Substitutions in a minibinder against a bacterial antitoxin VbhA domain-containing protein

The binder covers a surface formed by two helices and the C-terminal tail of the target, a bacterial antitoxin VbhA domain-containing protein. One side of this surface is acidic, while the other presents a tyrosine and a valine.

Target sequence: MAGKKKTPEADQAVIGKVENKFSKEQLIASSRFQGRRDIIEALLEDGELYTVKAVEEKISSYMKGKVK

Starting binder, 82 residues: SVSTDEIIRLIERRVRRAKRRGENSVYYEAHLRLVKKYYEKLGPGEEMTEEEFMRRLRREAPGAKIPVEAMRPLLKALLAEQ

At the start, binder Val26, Tyr27, Ala30 and His31, all on helix 2, surround target Tyr62. On the acidic side, binder Arg33 pairs with target Glu45, while Ile66 and Pro67 of binder helix 4 lie against target Asp38, Ile39 and Ala42. All structures and binding effects described here are predicted by computation, and none is measured in a laboratory.

Round 1. R33V replaces the helix 2 arginine that forms a salt bridge with target Glu45. Predicted affinity is about the same, and the starting design remains the running best. Valine still touches Glu45, while binder Ala30 gains contact with target Leu43 and binder Lys37 pairs with target Glu41. These gains may offset the lost bridge.

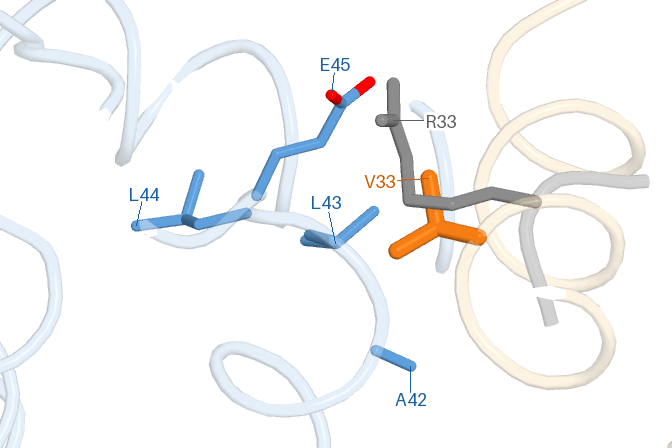
R33V, with the old side chain in gray, the new one in orange and target Ala42, Leu43, Leu44 and Glu45 in blue. Each close-up shows one of several predicted models, with close polar atoms joined by dashes; only those that persist from model to model count as bonds in the text.

Round 2. K37P changes a helix 2 lysine near the like-charged target Lys24, and L74M changes a helix 4 leucine that grazes target Val67. The pair ranks far worse and is dropped. No reliable bound structure emerges. Proline lacks a backbone amide hydrogen and may disrupt helix 2, although its effect cannot be separated from the methionine's.

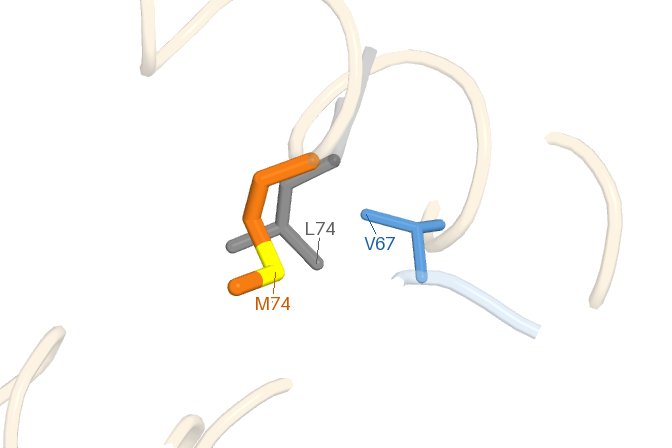
L74M beside target Val67, with the variant laid onto the earlier design's pose.

Round 3. A64F enlarges a binder loop residue that only brushes target Asp38 and Ala42. Predicted affinity is higher, and the variant becomes the running best. Phe64 rests on target Glu41 and Ala42, and binder Lys37 is no longer close to target Lys24. The ring probably helps by covering surface that alanine can hardly reach.

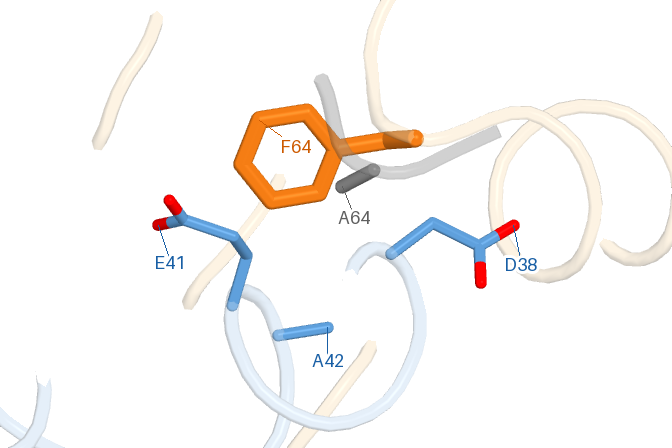
A64F with target Asp38, Glu41 and Ala42.

Round 4. Y27W and A30S both alter helix 2. Binder Tyr27 lies across target Tyr62, Gly65, Lys66 and Val67, and binder Ala30 sits against target Ala42 and Tyr62. Together they are predicted to impair binding severely, and neither is kept. The binder cannot be placed with confidence. Tryptophan may be too bulky, or the serine hydroxyl may be buried without a partner.

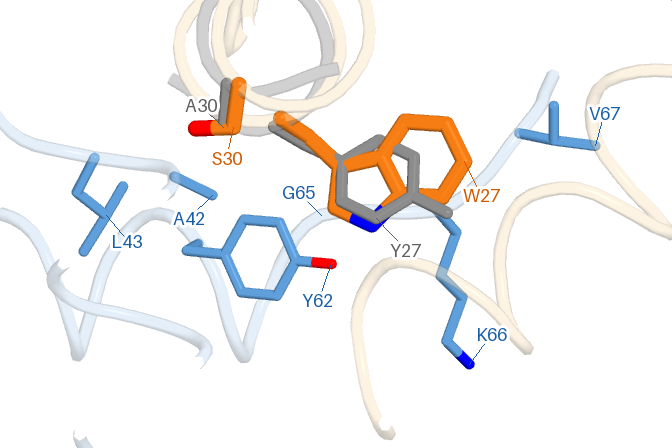
Y27W and A30S with target Ala42, Tyr62 and Gly65 through Val67.

Round 5. V26I adds one carbon to the helix 2 valine that contacts target Ser61 and Tyr62. The variant ranks about level with the running best, so valine stays. Isoleucine touches the same two residues, suggesting that the extra carbon fits but finds little more to cover.

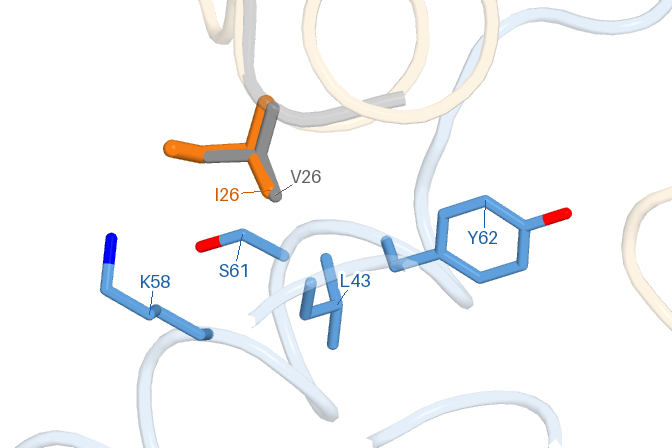
V26I with target Leu43, Lys58, Ser61 and Tyr62.

Round 6. G63S and F64L change neighbors in the binder loop, where Gly63 skims target Asp38 and Phe64 covers target Glu41 and Ala42. The pair ranks better, and both substitutions enter the running best. Ser63 remains marginal to the interface, Leu64 lies on target Asp38 and Glu41, and binder Lys37 gains a salt bridge to that glutamate. Leucine may fit more closely, or serine may steady the loop, but neither is tested alone.

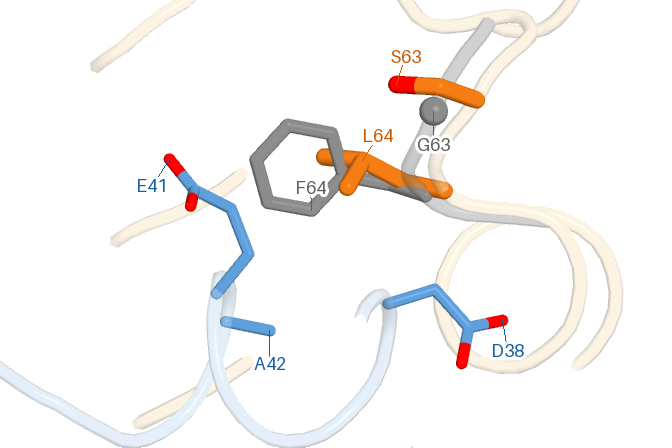
G63S and F64L with target Asp38, Glu41 and Ala42.

Round 7. V26E and P67E introduce two glutamates. Binder Val26 touches target Ser61 and Tyr62, and binder Pro67 touches target Asp38 and Ala42. Predicted affinity is far lower, and the running best stands. There is no trustworthy model of the complex. Both substitutions put charge where nonpolar side chains sat, and the target's Asp38 could repel the glutamate at position 67.

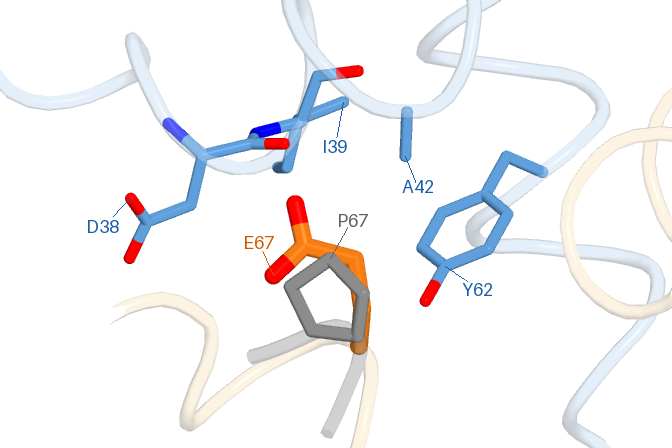
P67E with target Asp38, Ile39, Ala42 and Tyr62.

Round 8. I66R and A70N both lie in helix 4. Binder Ile66 contacts target Asp38 and Ile39 and hydrogen-bonds to the aspartate through its backbone, while binder Ala70 scarcely reaches target Tyr62 and Lys66. The pair is predicted to improve binding greatly and is carried forward. Binder Arg66 keeps the isoleucine's contacts and adds a salt bridge to target Asp38 and a hydrogen bond to the backbone of target Gly35. Binder Asn70 hydrogen-bonds to target Tyr62 and leans on target Lys66, and binder Pro67 now reaches target Ile39. The gain plausibly comes from adding matched polar interactions without giving up packing, though each substitution's share is unknown.

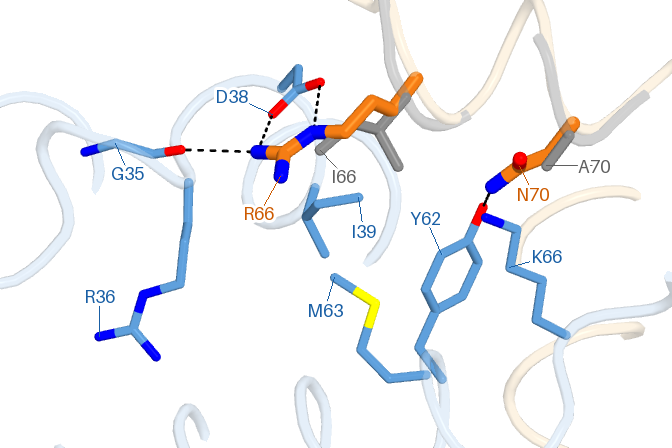
I66R and A70N with target Gly35, Asp38, Ile39, Tyr62 and Lys66.

Round 9. V26A trims the binder valine that sits on target Ser61 and Tyr62. This ranks worse, so valine is retained. Alanine reaches only Ser61, and binder Tyr27 loses contact with target Lys66, although binder Leu74 meets target Val67. Given that isoleucine is tolerated, position 26 seems to need enough nonpolar bulk to reach the target's tyrosine.

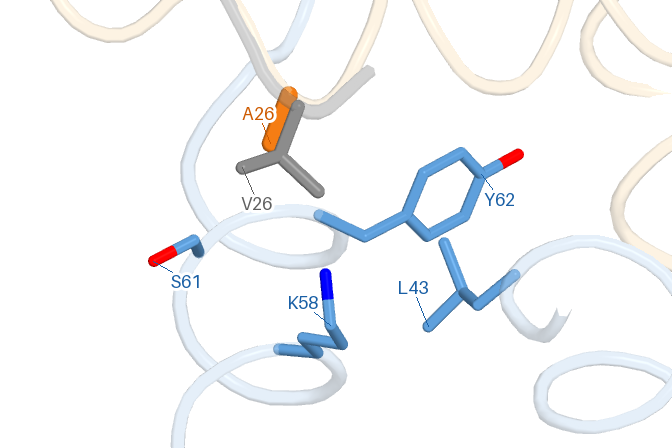
V26A with target Leu43, Lys58, Ser61 and Tyr62.

Round 10. R14K changes a helix 1 arginine at the fringe of target Val67, and P67K replaces the proline nestled against target Asp38, Ile39 and Ala42. Predicted affinity is much lower, and both are discarded. No dependable binding arrangement is found. The proline's more central place makes its replacement the likelier cause, as a long, charged lysine may fit poorly there even beside an aspartate.

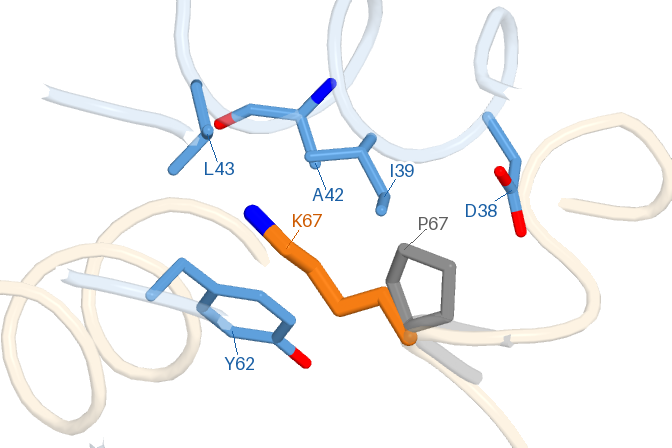
P67K with target Asp38, Ile39, Ala42, Leu43 and Tyr62.

Round 11. K65R exchanges one positive side chain for another at a helix 4 position in slight contact with target Asp38. Predicted binding is essentially unchanged, and lysine stays. Arginine is just as peripheral, and binder Leu64 loses its contact with Asp38. A nearby opposite charge apparently does not guarantee a salt bridge.

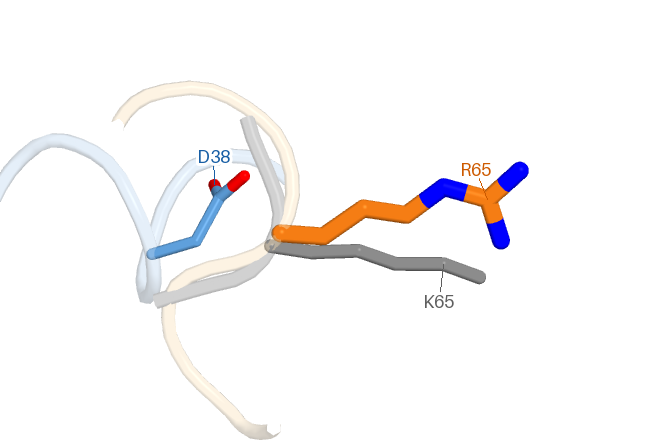
K65R beside target Asp38.

Round 12. H31R replaces the helix 2 histidine that lies against target Tyr62 and hydrogen-bonds to it, while A77V enlarges a helix 4 alanine that grazes target Val67. The variant ranks far worse and is set aside. Its placement on the target is too uncertain to assign contacts. Arginine may be unable to reproduce the histidine's compact fit, but the valine could also contribute.

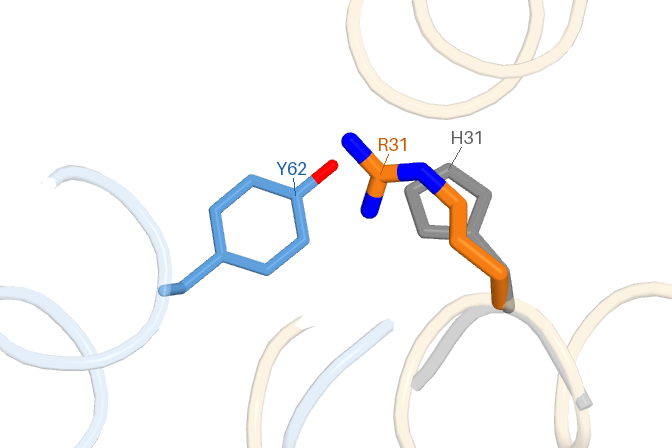
H31R beside target Tyr62, with the variant superimposed on the earlier design's pose.

Round 13. L64Y changes the loop leucine on target Asp38 and Glu41, and N70D changes the asparagine that bonds to target Tyr62 and touches target Lys66. Predicted affinity holds about steady, leaving the running best as it is. Binder Tyr64 covers target Glu41 and Ala42, while binder Asp70 keeps the hydrogen bond and forms a salt bridge with target Lys66. Binder Ala30 and Pro73 gain contacts with target Ala42 and Val67, respectively, but binder His31 loses its hydrogen bond to target Tyr62. Gains and losses may cancel.

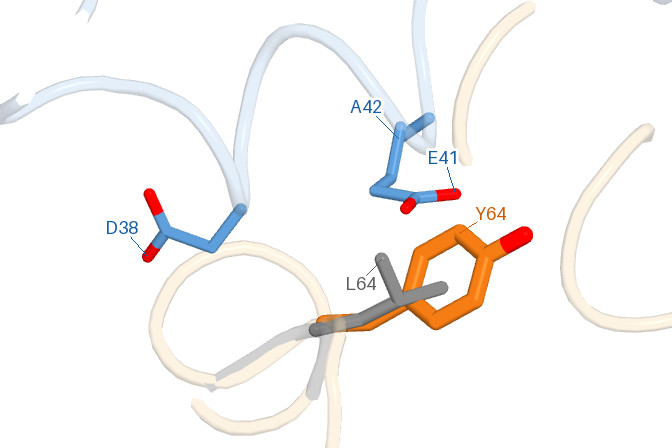
L64Y with target Asp38, Glu41 and Ala42.

Round 14. H31L and R33K alter two polar residues of helix 2. Binder His31 bonds to target Tyr62, and binder Arg33 pairs with target Glu45 while hydrogen-bonding to the backbone of target Ala42 and Leu43. The combination is predicted to impair binding sharply and is not kept. Modelling gives no convincing complex. Leucine cannot make the histidine's hydrogen bond, and lysine lacks arginine's branched set of donors. Since position 33 accepts valine in round 1, albeit in the starting design, suspicion falls more on H31L.

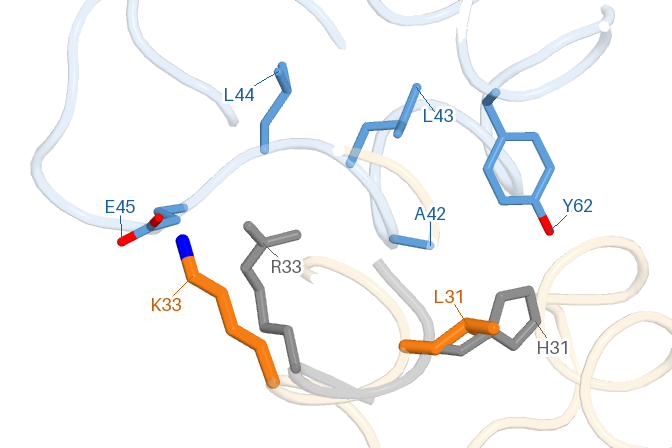
H31L and R33K with target Ala42, Leu43, Glu45 and Tyr62, with the variant overlaid on the earlier design's pose.

Round 15. P67H and A77F put two aromatic rings on helix 4, where Pro67 contacts target Asp38, Ile39 and Ala42 and Ala77 only brushes target Val67. The result ranks about the same, and neither is adopted. Binder His67 touches target Ala42 and hydrogen-bonds to target Tyr62, and binder Phe77 and Leu74 settle on target Val67. However, binder Tyr28 leaves that valine, and binder His31 and Arg33 lose their Tyr62 hydrogen bond and Glu45 salt bridge. The interface appears to trade one set of contacts for another.

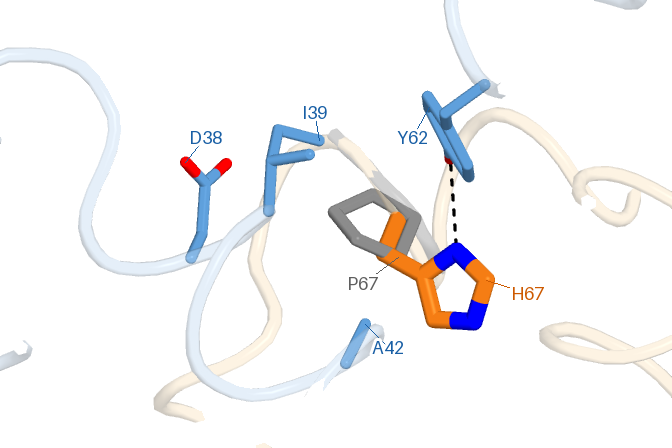
P67H with target Asp38, Ile39, Ala42 and Tyr62.

Round 16. P67E, this time alone, replaces the binder proline that rests on target Asp38, Ile39 and Ala42. Predicted affinity is far lower, so proline stays. Glu67 contacts target Ile39, Ala42 and Tyr62 but brings its negative charge close to target Asp38. Among other shifts, binder Arg66 loses its bond to target Gly35, and binder Tyr27 and Tyr28 lose contacts with the target's tail. Repulsion and partial burial of a charge are likely causes, and this substitution could by itself account for round 7.

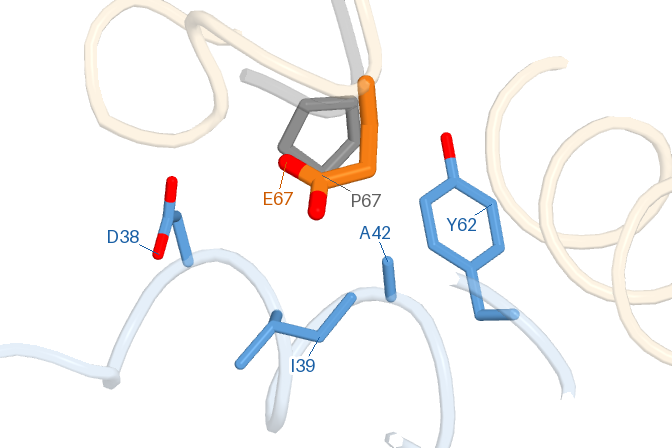
P67E among target Asp38, Ile39, Ala42 and Tyr62.

Round 17. P67F replaces the same proline on target Asp38, Ile39 and Ala42, and N70Q lengthens the binder asparagine bonded to target Tyr62. The pair ranks far worse and is dropped. Phe67 touches target Ala42 and Tyr62, and its backbone bonds to target Asp38. Gln70 still contacts target Lys66 but makes no bond to the tyrosine, and binder Arg66 leaves target Ile39. Crowding by the ring, the missing hydrogen bond or both may be responsible.

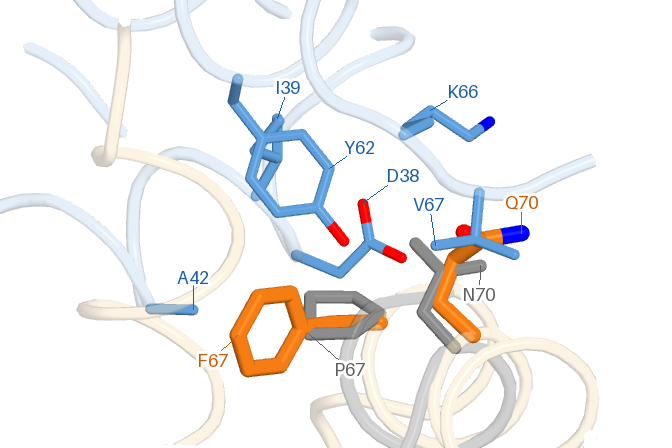
P67F and N70Q with target Asp38, Ile39, Ala42, Tyr62 and Lys66.

Round 18. V26S changes the binder valine on target Ser61 and Tyr62, and P67Y changes the proline on target Asp38, Ile39 and Ala42. They are predicted to impair binding strongly, and the running best stands. Ser26 hydrogen-bonds to target Ser61 but no longer reaches Tyr62. Tyr67 contacts target Asp38, Ala42 and Tyr62 but not Ile39, while binder Arg33 and Arg66 lose packing against their acidic partners. The small serine may share alanine's shortcoming in round 9, and the large ring may displace its neighbors.

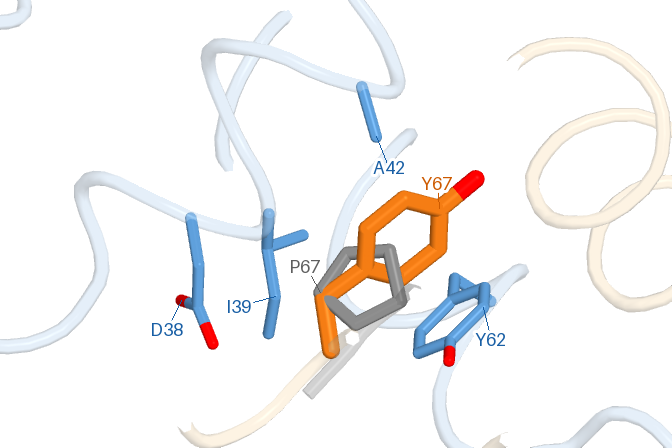
P67Y with target Asp38, Ile39, Ala42 and Tyr62.

The best design overall is the one from round 8, carrying G63S, A64L (by way of phenylalanine), I66R and A70N. Its predicted affinity is far higher than that of the starting design, and its interface is modelled with confidence.

Final sequence: SVSTDEIIRLIERRVRRAKRRGENSVYYEAHLRLVKKYYEKLGPGEEMTEEEFMRRLRREAPSLKRPVENMRPLLKALLAEQ

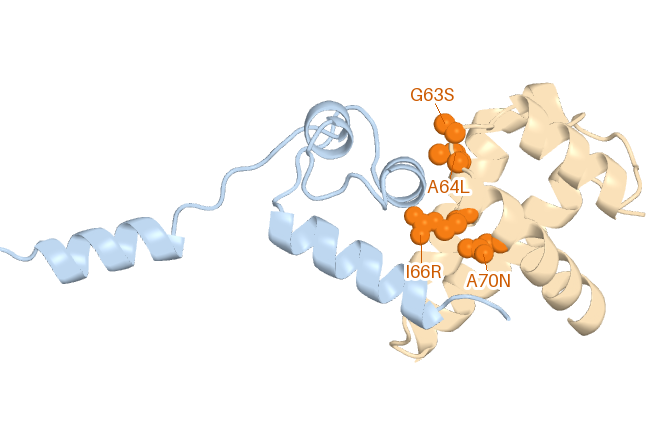
The final complex, with the target in pale blue, the binder in pale orange and side chains that differ from the start as orange spheres.

The predictions favor a binder that encloses target Tyr62 with both packing and hydrogen bonds. Binder position 26 suits valine or isoleucine, Tyr27 and Ala30 complete the packing, and His31 and Asn70 supply the hydrogen bonds. Binder Tyr27 and Tyr28 also cover target Val67. On the acidic side, the favored design has a sizeable nonpolar residue at binder position 64, an arginine at 66 that engages target Asp38 and Gly35, and a compact proline at 67 against target Ile39 and Ala42. Binder Arg33 pairs with target Glu45, though that bridge appears replaceable.

The predictions argue most directly against negative charge at binder position 67 and against shrinking position 26. Evidence from paired substitutions also suggests avoiding proline within helix 2, replacement of His31, and tryptophan at 27 combined with serine at 30. Lysine, phenylalanine and tyrosine at 67 are similarly suspect, and of the replacements tried there, only histidine, accompanied by A77F, maintains predicted affinity.